Designing a minibinder against a Wolbachia XRE family regulator

This site asks a binder to solve two chemical problems at once: satisfy the backbone hydrogen bonds along exposed strand edges, and cover a greasy surface bordered by charged residues. The target is an XRE family transcriptional regulator from an unclassified Wolbachia, possibly just one domain of it, and the binder has 91 residues. All structures and outcomes here come from a computer model, so they are plausible predictions that no experiment has checked.

Target sequence: MEKTIIANGNNVKTEMLSIVRNIIKANGWTQKKAADVLKIDQPKVSAIVNLKTKGFSLDRIFMFLSLLGYEVEITVKKANELHVVG

Starting binder: GPPAKVSLSDFPVTFTVRPARGKPLTTRAEVRAAILRQIRSIARRLPLSPAEKRAFIELMEFYQDVPDGGEDDDAADDLDALARRLLRRLQ

In silico complex, binder last:
Amino acid sequence: MEKTIIANGNNVKTEMLSIVRNIIKANGWTQKKAADVLKIDQPKVSAIVNLKTKGFSLDRIFMFLSLLGYEVEITVKKANELHVVG
Amino acid sequence: GPPAKVSLSDFPVTFTVRPARGKPLTTRAEVRAAILRQIRSIARRLPLSPAEKRAFIELMEFYQDVPDGGEDDDAADDLDALARRLLRRLQ
């Protein structure tokens, strides 16, 4: 699975957290198992499942993805270069 | 035409999630170091004006400025301070 998120305000954390949630659901993990995999407590797992982004720094979300076997690449382009590509 | 006032929308930041090809990072410190390495690499390779560097720093602050539901997260503040210092050194 590969997904690219174009940052637009505060959407990035919600979209990345939804990827984490979807992996949890696809594996059929209980919240207790997910907590063990992600190295967090069960209340934090509940926050992920409900897409509560408040309380999650970006580095924590990258950590969750890394523990699940994914990496995140950050790229930056000027806006005028993007319209040329598209 | 004259350049528009620099804003976070002038820095289309993309995040690509893909299967890891190398050794997975298993600690928060390793992840934070990897993020900072990417930020430093980006700042060095792009011809950024001072206003664009400020906008990039503000963008990274926005994505790092989240408390952990009442937990102390001093690591997030340290990451932001380090990113700002690295970007200033690349001017």

The binder's first strand lies between two target strands, pairing with K3, I5 and A7 on one side and E71, E73, T75 and K77 on the other. Its first two helices cover the target's L58, F62, I74 and V76. Each mutant is made from, and compared with, the best design so far, which I call the parent.

The first mutant is P12→Q/E52→P. Strand residue P12 shares a backbone hydrogen bond with the target's K77 and lies against K77, K78, A79 and L82, while E52 in helix 2 has no lasting target contact. The pair ranks about the same, so the parent stays. Q12 keeps the backbone bond and leans on the target's I6 instead, apparently an even trade, and P52 remains off the interface.

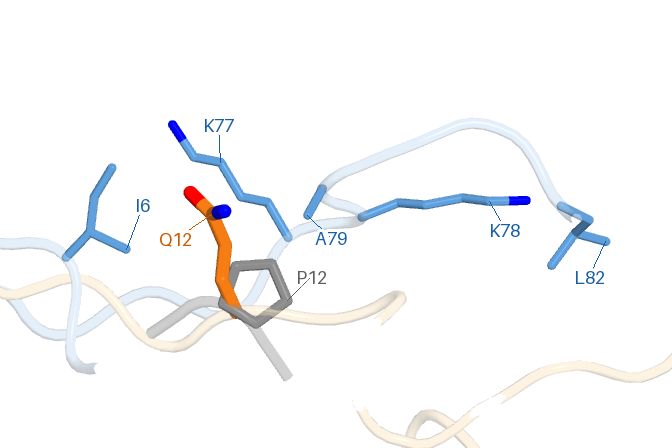
P12→Q near target I6, K77, K78, A79 and L82, with the old side chain gray, the new one orange and target residues blue. Dashes in these pictures mark polar contacts in a single prediction; only those that persist from model to model count as bonds in the text.

D10→E lengthens a loop residue that only grazes the target's K78 and A79. The ranking hardly moves, and D10 is retained. E10 finds no steady partner, so the extra methylene probably just carries the same charge into solvent.

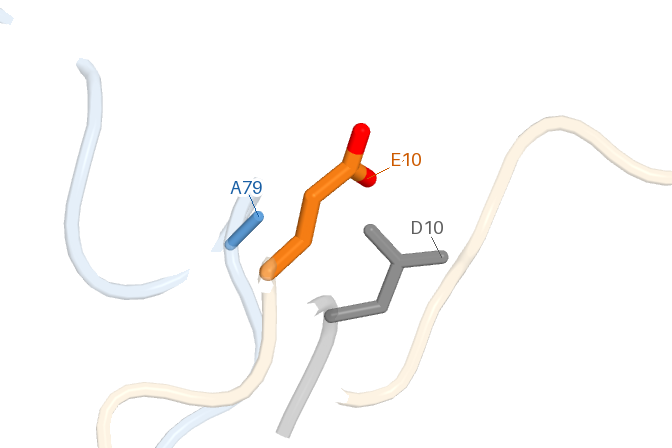
D10→E beside target A79.

D65→M replaces an acid in helix 2 that makes no consistent contact with the target. This one ranks better and becomes the parent. M65 brushes the target's S57 and D59, and elsewhere binder S9 gains a hydrogen bond to the backbone of target N10. Methionine's own contacts are slight, so the benefit may come from removing a negative charge near the target's D59.

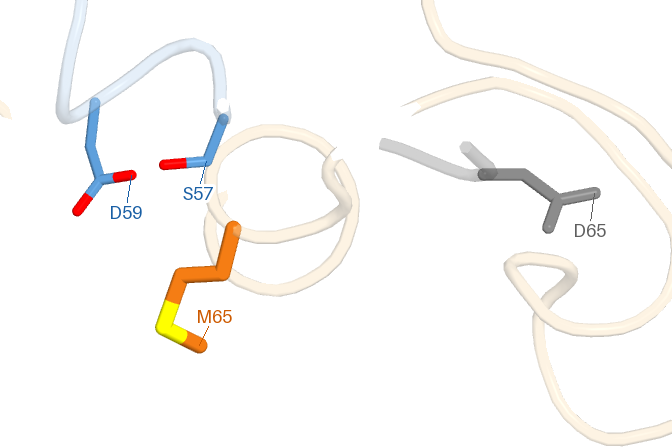
D65→M with target S57 and D59, the old binder overlaid on the new pose.

F11→N puts a small amide on the binder's strand, where the phenylalanine now lightly touches the target's A7 and N8. It ranks worse. N11 merely skims the target's I6. Such faint contacts explain little, though asparagine is a poorer strand former and offers less nonpolar surface.

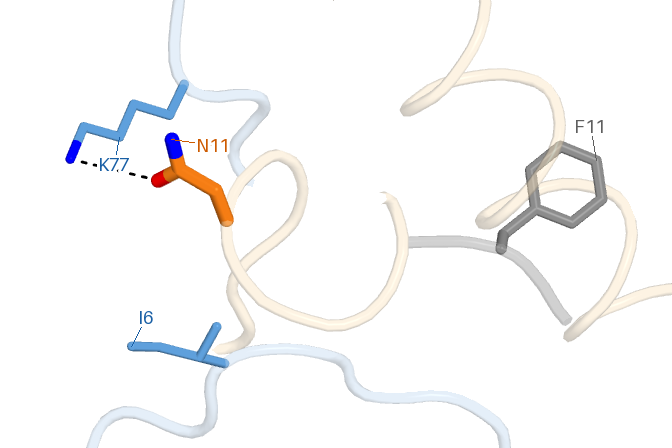
F11→N with target I6 and K77, the old binder overlaid on the new pose.

Next is Q38→F/V66→L. In helix 1, Q38 hydrogen-bonds to the backbone of the target's V72 and I74 and rests against E73; the backbone of loop residue V66 bonds to the target's K13. The mutant ranks far worse, and the pose shifts. F38 reaches the target's I74 and V76, while L66 keeps only a glancing contact with K13. A phenyl ring cannot satisfy backbone polar groups as an amide does, which is a likely cost, but either mutation could be responsible.

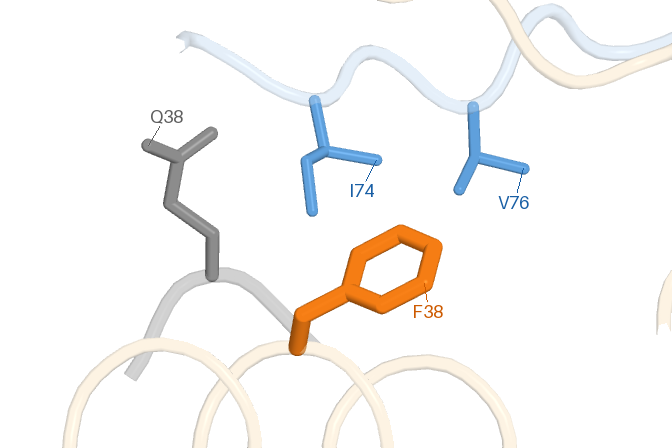
Q38→F with target I74 and V76, the old binder overlaid on the new pose.

L25→P/L79→P introduces two prolines. Loop residue L25 makes a backbone hydrogen bond to the target's S66, and binder L79 sits in helix 3, clear of the target. Together they rank worse. The S66 bond survives and P79 touches no target residue, yet the binder moves. Proline may be disrupting helix 3, although the two mutations are not tested separately.

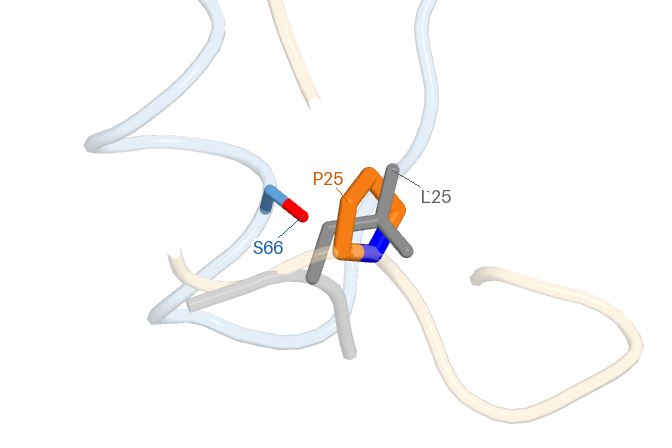
L25→P next to target S66.

F11→Y adds a hydroxyl to the ring that grazes the target's A7 and N8. The result ranks below the parent. The pose changes, leaving Y11 in loose contact with the target's V76, K77 and A79. Since tyrosine is both aromatic and comfortable in strands, those properties alone don't seem to account for the preference for phenylalanine.

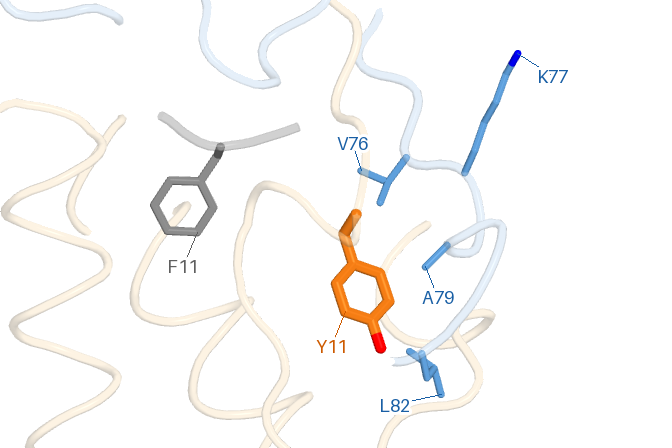
F11→Y with target V76, K77, A79 and L82, the old binder overlaid on the new pose.

Q64→K alters a helix 2 residue whose backbone hydrogen-bonds to the target's L58 and D59. It ranks worse. K64 loses those bonds and holds no steady contact. The acidic D59 might look inviting for lysine, but the target's L58, F62 and I74 are also close, and a charge is probably hard to accommodate among them.

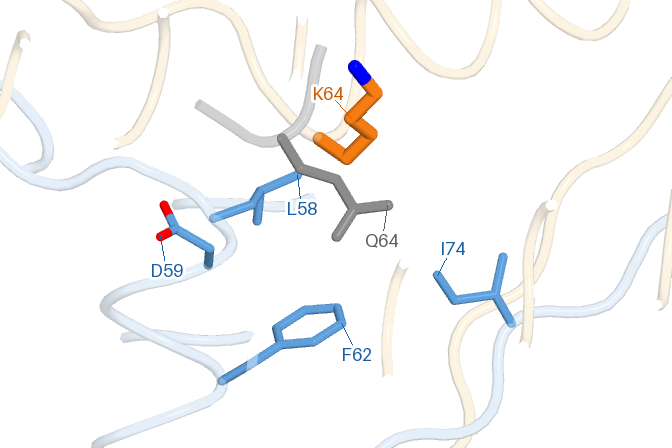
Q64→K with target L58, D59, F62 and I74.

In S9→D/F11→Y, the loop serine being replaced hydrogen-bonds to the backbone of the target's G9 and N10, and F11 again starts out brushing A7 and N8. Here too the ranking is worse. D9 loses the serine's bonds, while Y11 settles against the target's V76. F11→Y already ranks worse alone, so the aspartate's share is unclear.

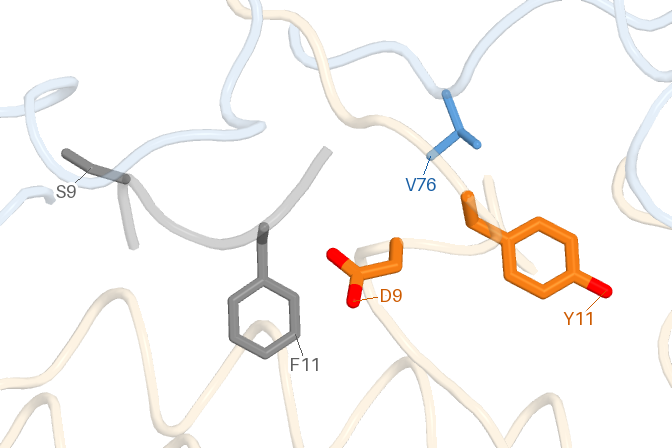
S9→D/F11→Y with target V76, the old binder overlaid on the new pose.

F15→T shrinks a mid-strand residue that pairs with the backbone of the target's I5 and nestles among V12, M16, L58, F62, V72 and I74. It ranks far worse. T15 keeps the backbone bond, but of that hydrophobic cluster it reaches only M16, and the pose shifts. Threonine suits strands well, so the likely problem is the pocket left empty by the ring.

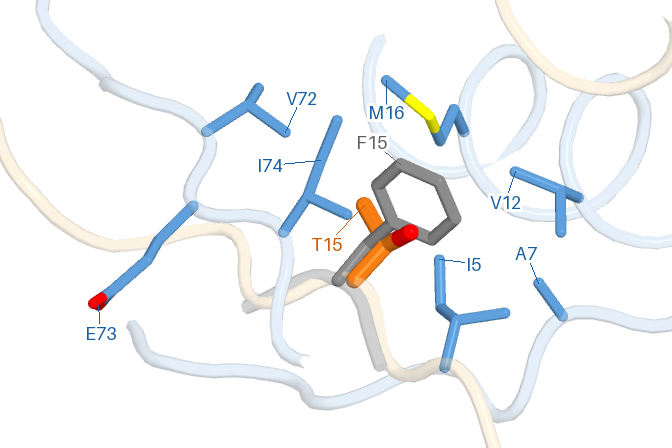
F15→T with target I5, A7, V12, M16, V72, E73 and I74.

V17→Y enlarges the next residue on the same face, where valine pairs with the target's K3 and fits against M16, I19, L65 and Y70. The mutant falls far below the parent. Y17 holds the backbone bond and still meets I19 and Y70, but exchanges M16 and L65 for K3 and I5. The ring seems too large for the recess that valine occupies.

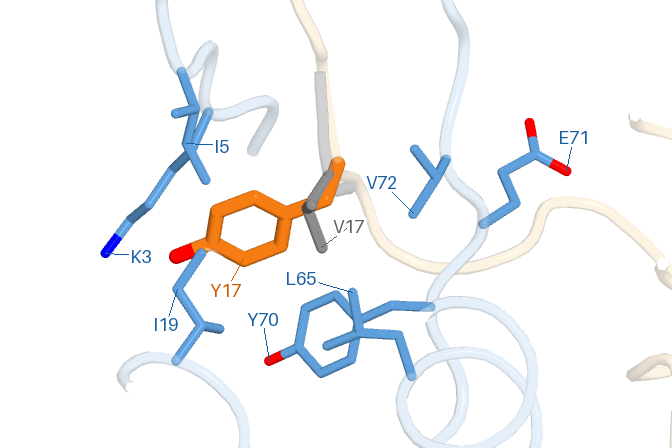
V17→Y with target K3, I5, I19, L65, Y70, E71 and V72.

S9→T adds a methyl to the serine bonded to the target's G9 and N10. The change ranks worse. T9 has no stable target contact, perhaps because branching disfavors the loop's shape. However, the N10 bond also disappears with mutations far from this position, so it may be too fragile to explain the drop.

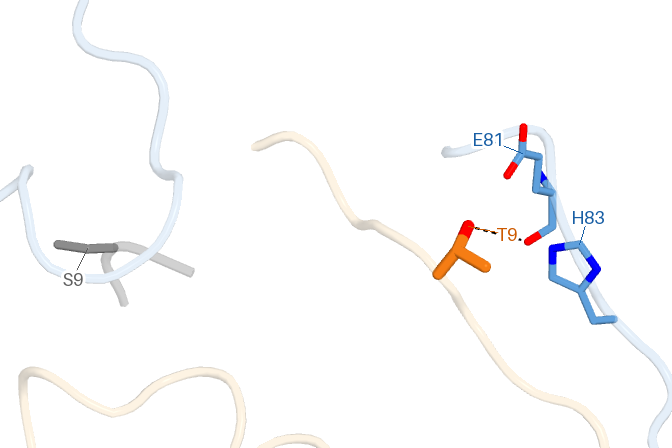
S9→T with target E81 and H83, the old binder overlaid on the new pose.

P12→D/V13→I changes neighboring strand residues. P12 pairs with the target's K77 and touches L82, while V13 pairs with A7. This mutant ranks better, and both mutations are carried forward. The backbone bonds persist, D12 contacts the target's A79, and I13 fits against A7 and V76. Nearby, binder D10 gains a backbone bond to target A79, and F11 lies against target V76 and K78. Fuller packing and an acid near lysines could both help, and neither mutation can be credited alone.

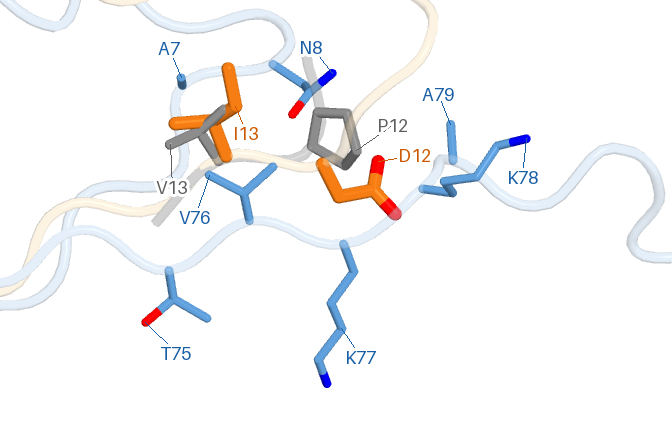
P12→D/V13→I with target A7, N8, T75, V76, K77, K78 and A79.

I13→H swaps out the new isoleucine, which pairs with the target's A7 and fills space beside A7 and V76. Histidine ranks worse. It keeps those contacts and even adds hydrogen bonding to the target's N8, but binder F15 loses touch with target M16. A polar ring probably fits this nonpolar spot less well, and the added bonding does not compensate.

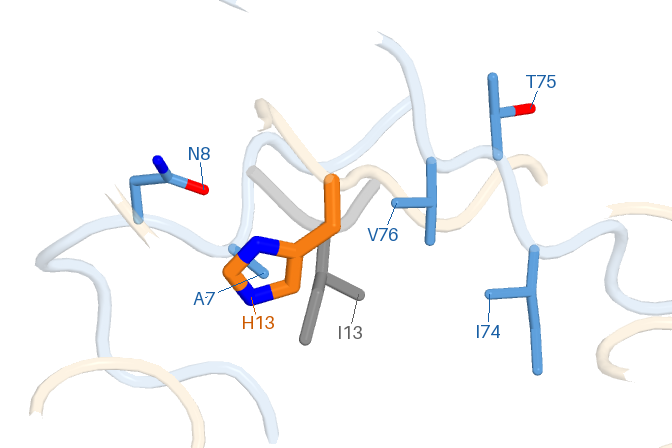
I13→H with target A7, N8, I74, T75 and V76.

R18→K concerns a strand residue that pairs with the target's E71, lies along E2, E71 and E73, and forms salt bridges with E2 and E73. The two designs rank about level, so arginine stays. K18 retains everything except the E2 bridge, suggesting that either cation serves this acidic patch.

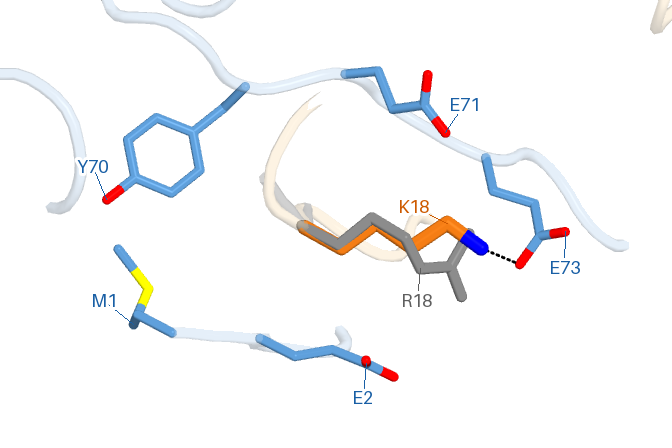
R18→K with target M1, E2, Y70, E71 and E73.

Q64→F returns to the glutamine whose backbone bonds to the target's L58 and D59. It ranks better and takes over as parent. F64 preserves both bonds and adds ring contacts with the target's L58, F62 and I74, the same patch that binder F15 reaches. Given the lysine result, this position appears to favor nonpolar bulk over charge.

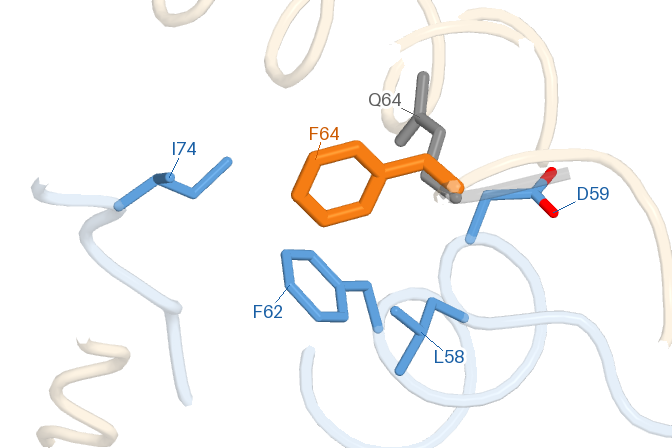
Q64→F with target L58, D59, F62 and I74.

T16→S removes a methyl from a strand residue that pairs with the target's E73 and touches E2. There is no real change in rank, and T16 is kept. S16 loses the E2 contact but maintains the pairing, so the backbone likely matters most here.

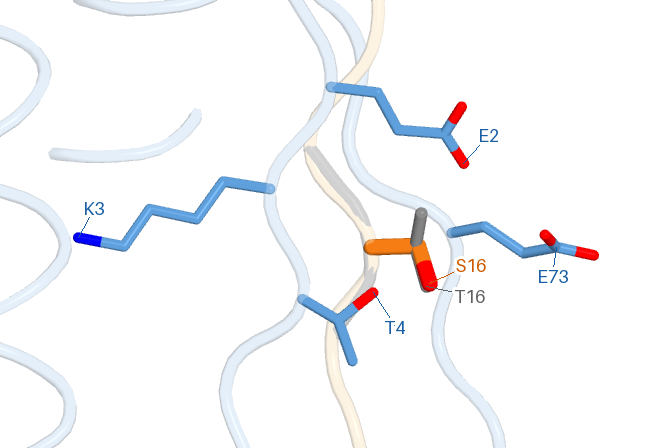
T16→S with target E2, K3, T4 and E73.

R21→H/T27→V changes two loop residues at the fringe, R21 grazing the target's E71 and T27 grazing M63. The mutant ranks on a par with the parent and is not adopted. H21 gains a hydrogen bond to E71, and V27 still only skims M63. An exposed hydrogen bond competes with water, which may be why little changes.

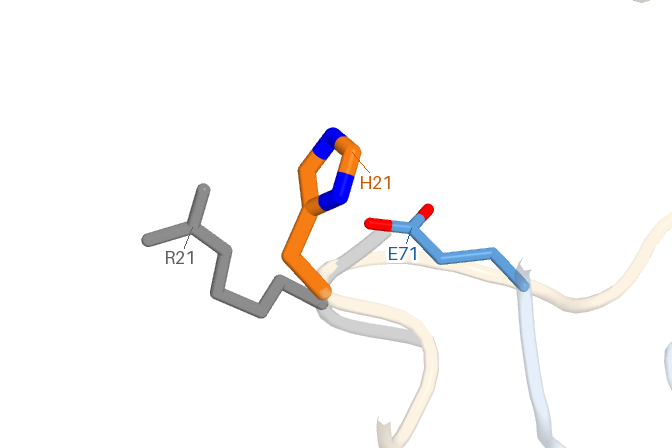
R21→H beside target E71.

The best design overall carries P12→D/V13→I/Q64→F/D65→M. It ranks far better than the start, and its interface is predicted with confidence.

Final binder: GPPAKVSLSDFDITFTVRPARGKPLTTRAEVRAAILRQIRSIARRLPLSPAEKRAFIELMEFYFMVPDGGEDDDAADDLDALARRLLRRLQ

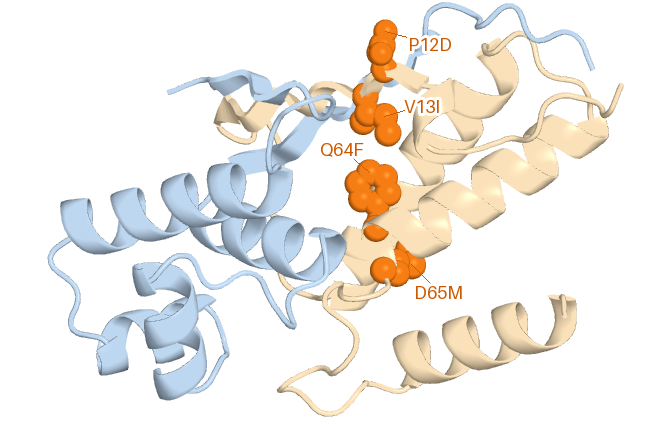
The final complex, with the target pale blue, the binder pale orange and side chains that differ from the start as orange spheres.

For this target, the predictions favor a strand paired on both edges, with hydrophobic side chains sized to their pockets. That means a large ring at binder position 15, compact valine at 17, and isoleucine over histidine at 13, where it arrives together with D12. From helix 2, an aromatic at 64 covers the target's L58, F62 and I74, and methionine is preferred to aspartate at 65, beside the target's D59.

The model also favors keeping phenylalanine at binder position 11 and, less clearly, serine at 9 and the backbone-bonding glutamine at 38. Position 18 accepts either arginine or lysine against the target's glutamates, while 10, 16, 21 and 27 tolerate the changes tried. The things to avoid are emptying the pocket at 15, crowding the one at 17, putting a charge at 64, and probably placing proline in helix 3. An extra hydrogen bond is not by itself a reason to expect tighter binding.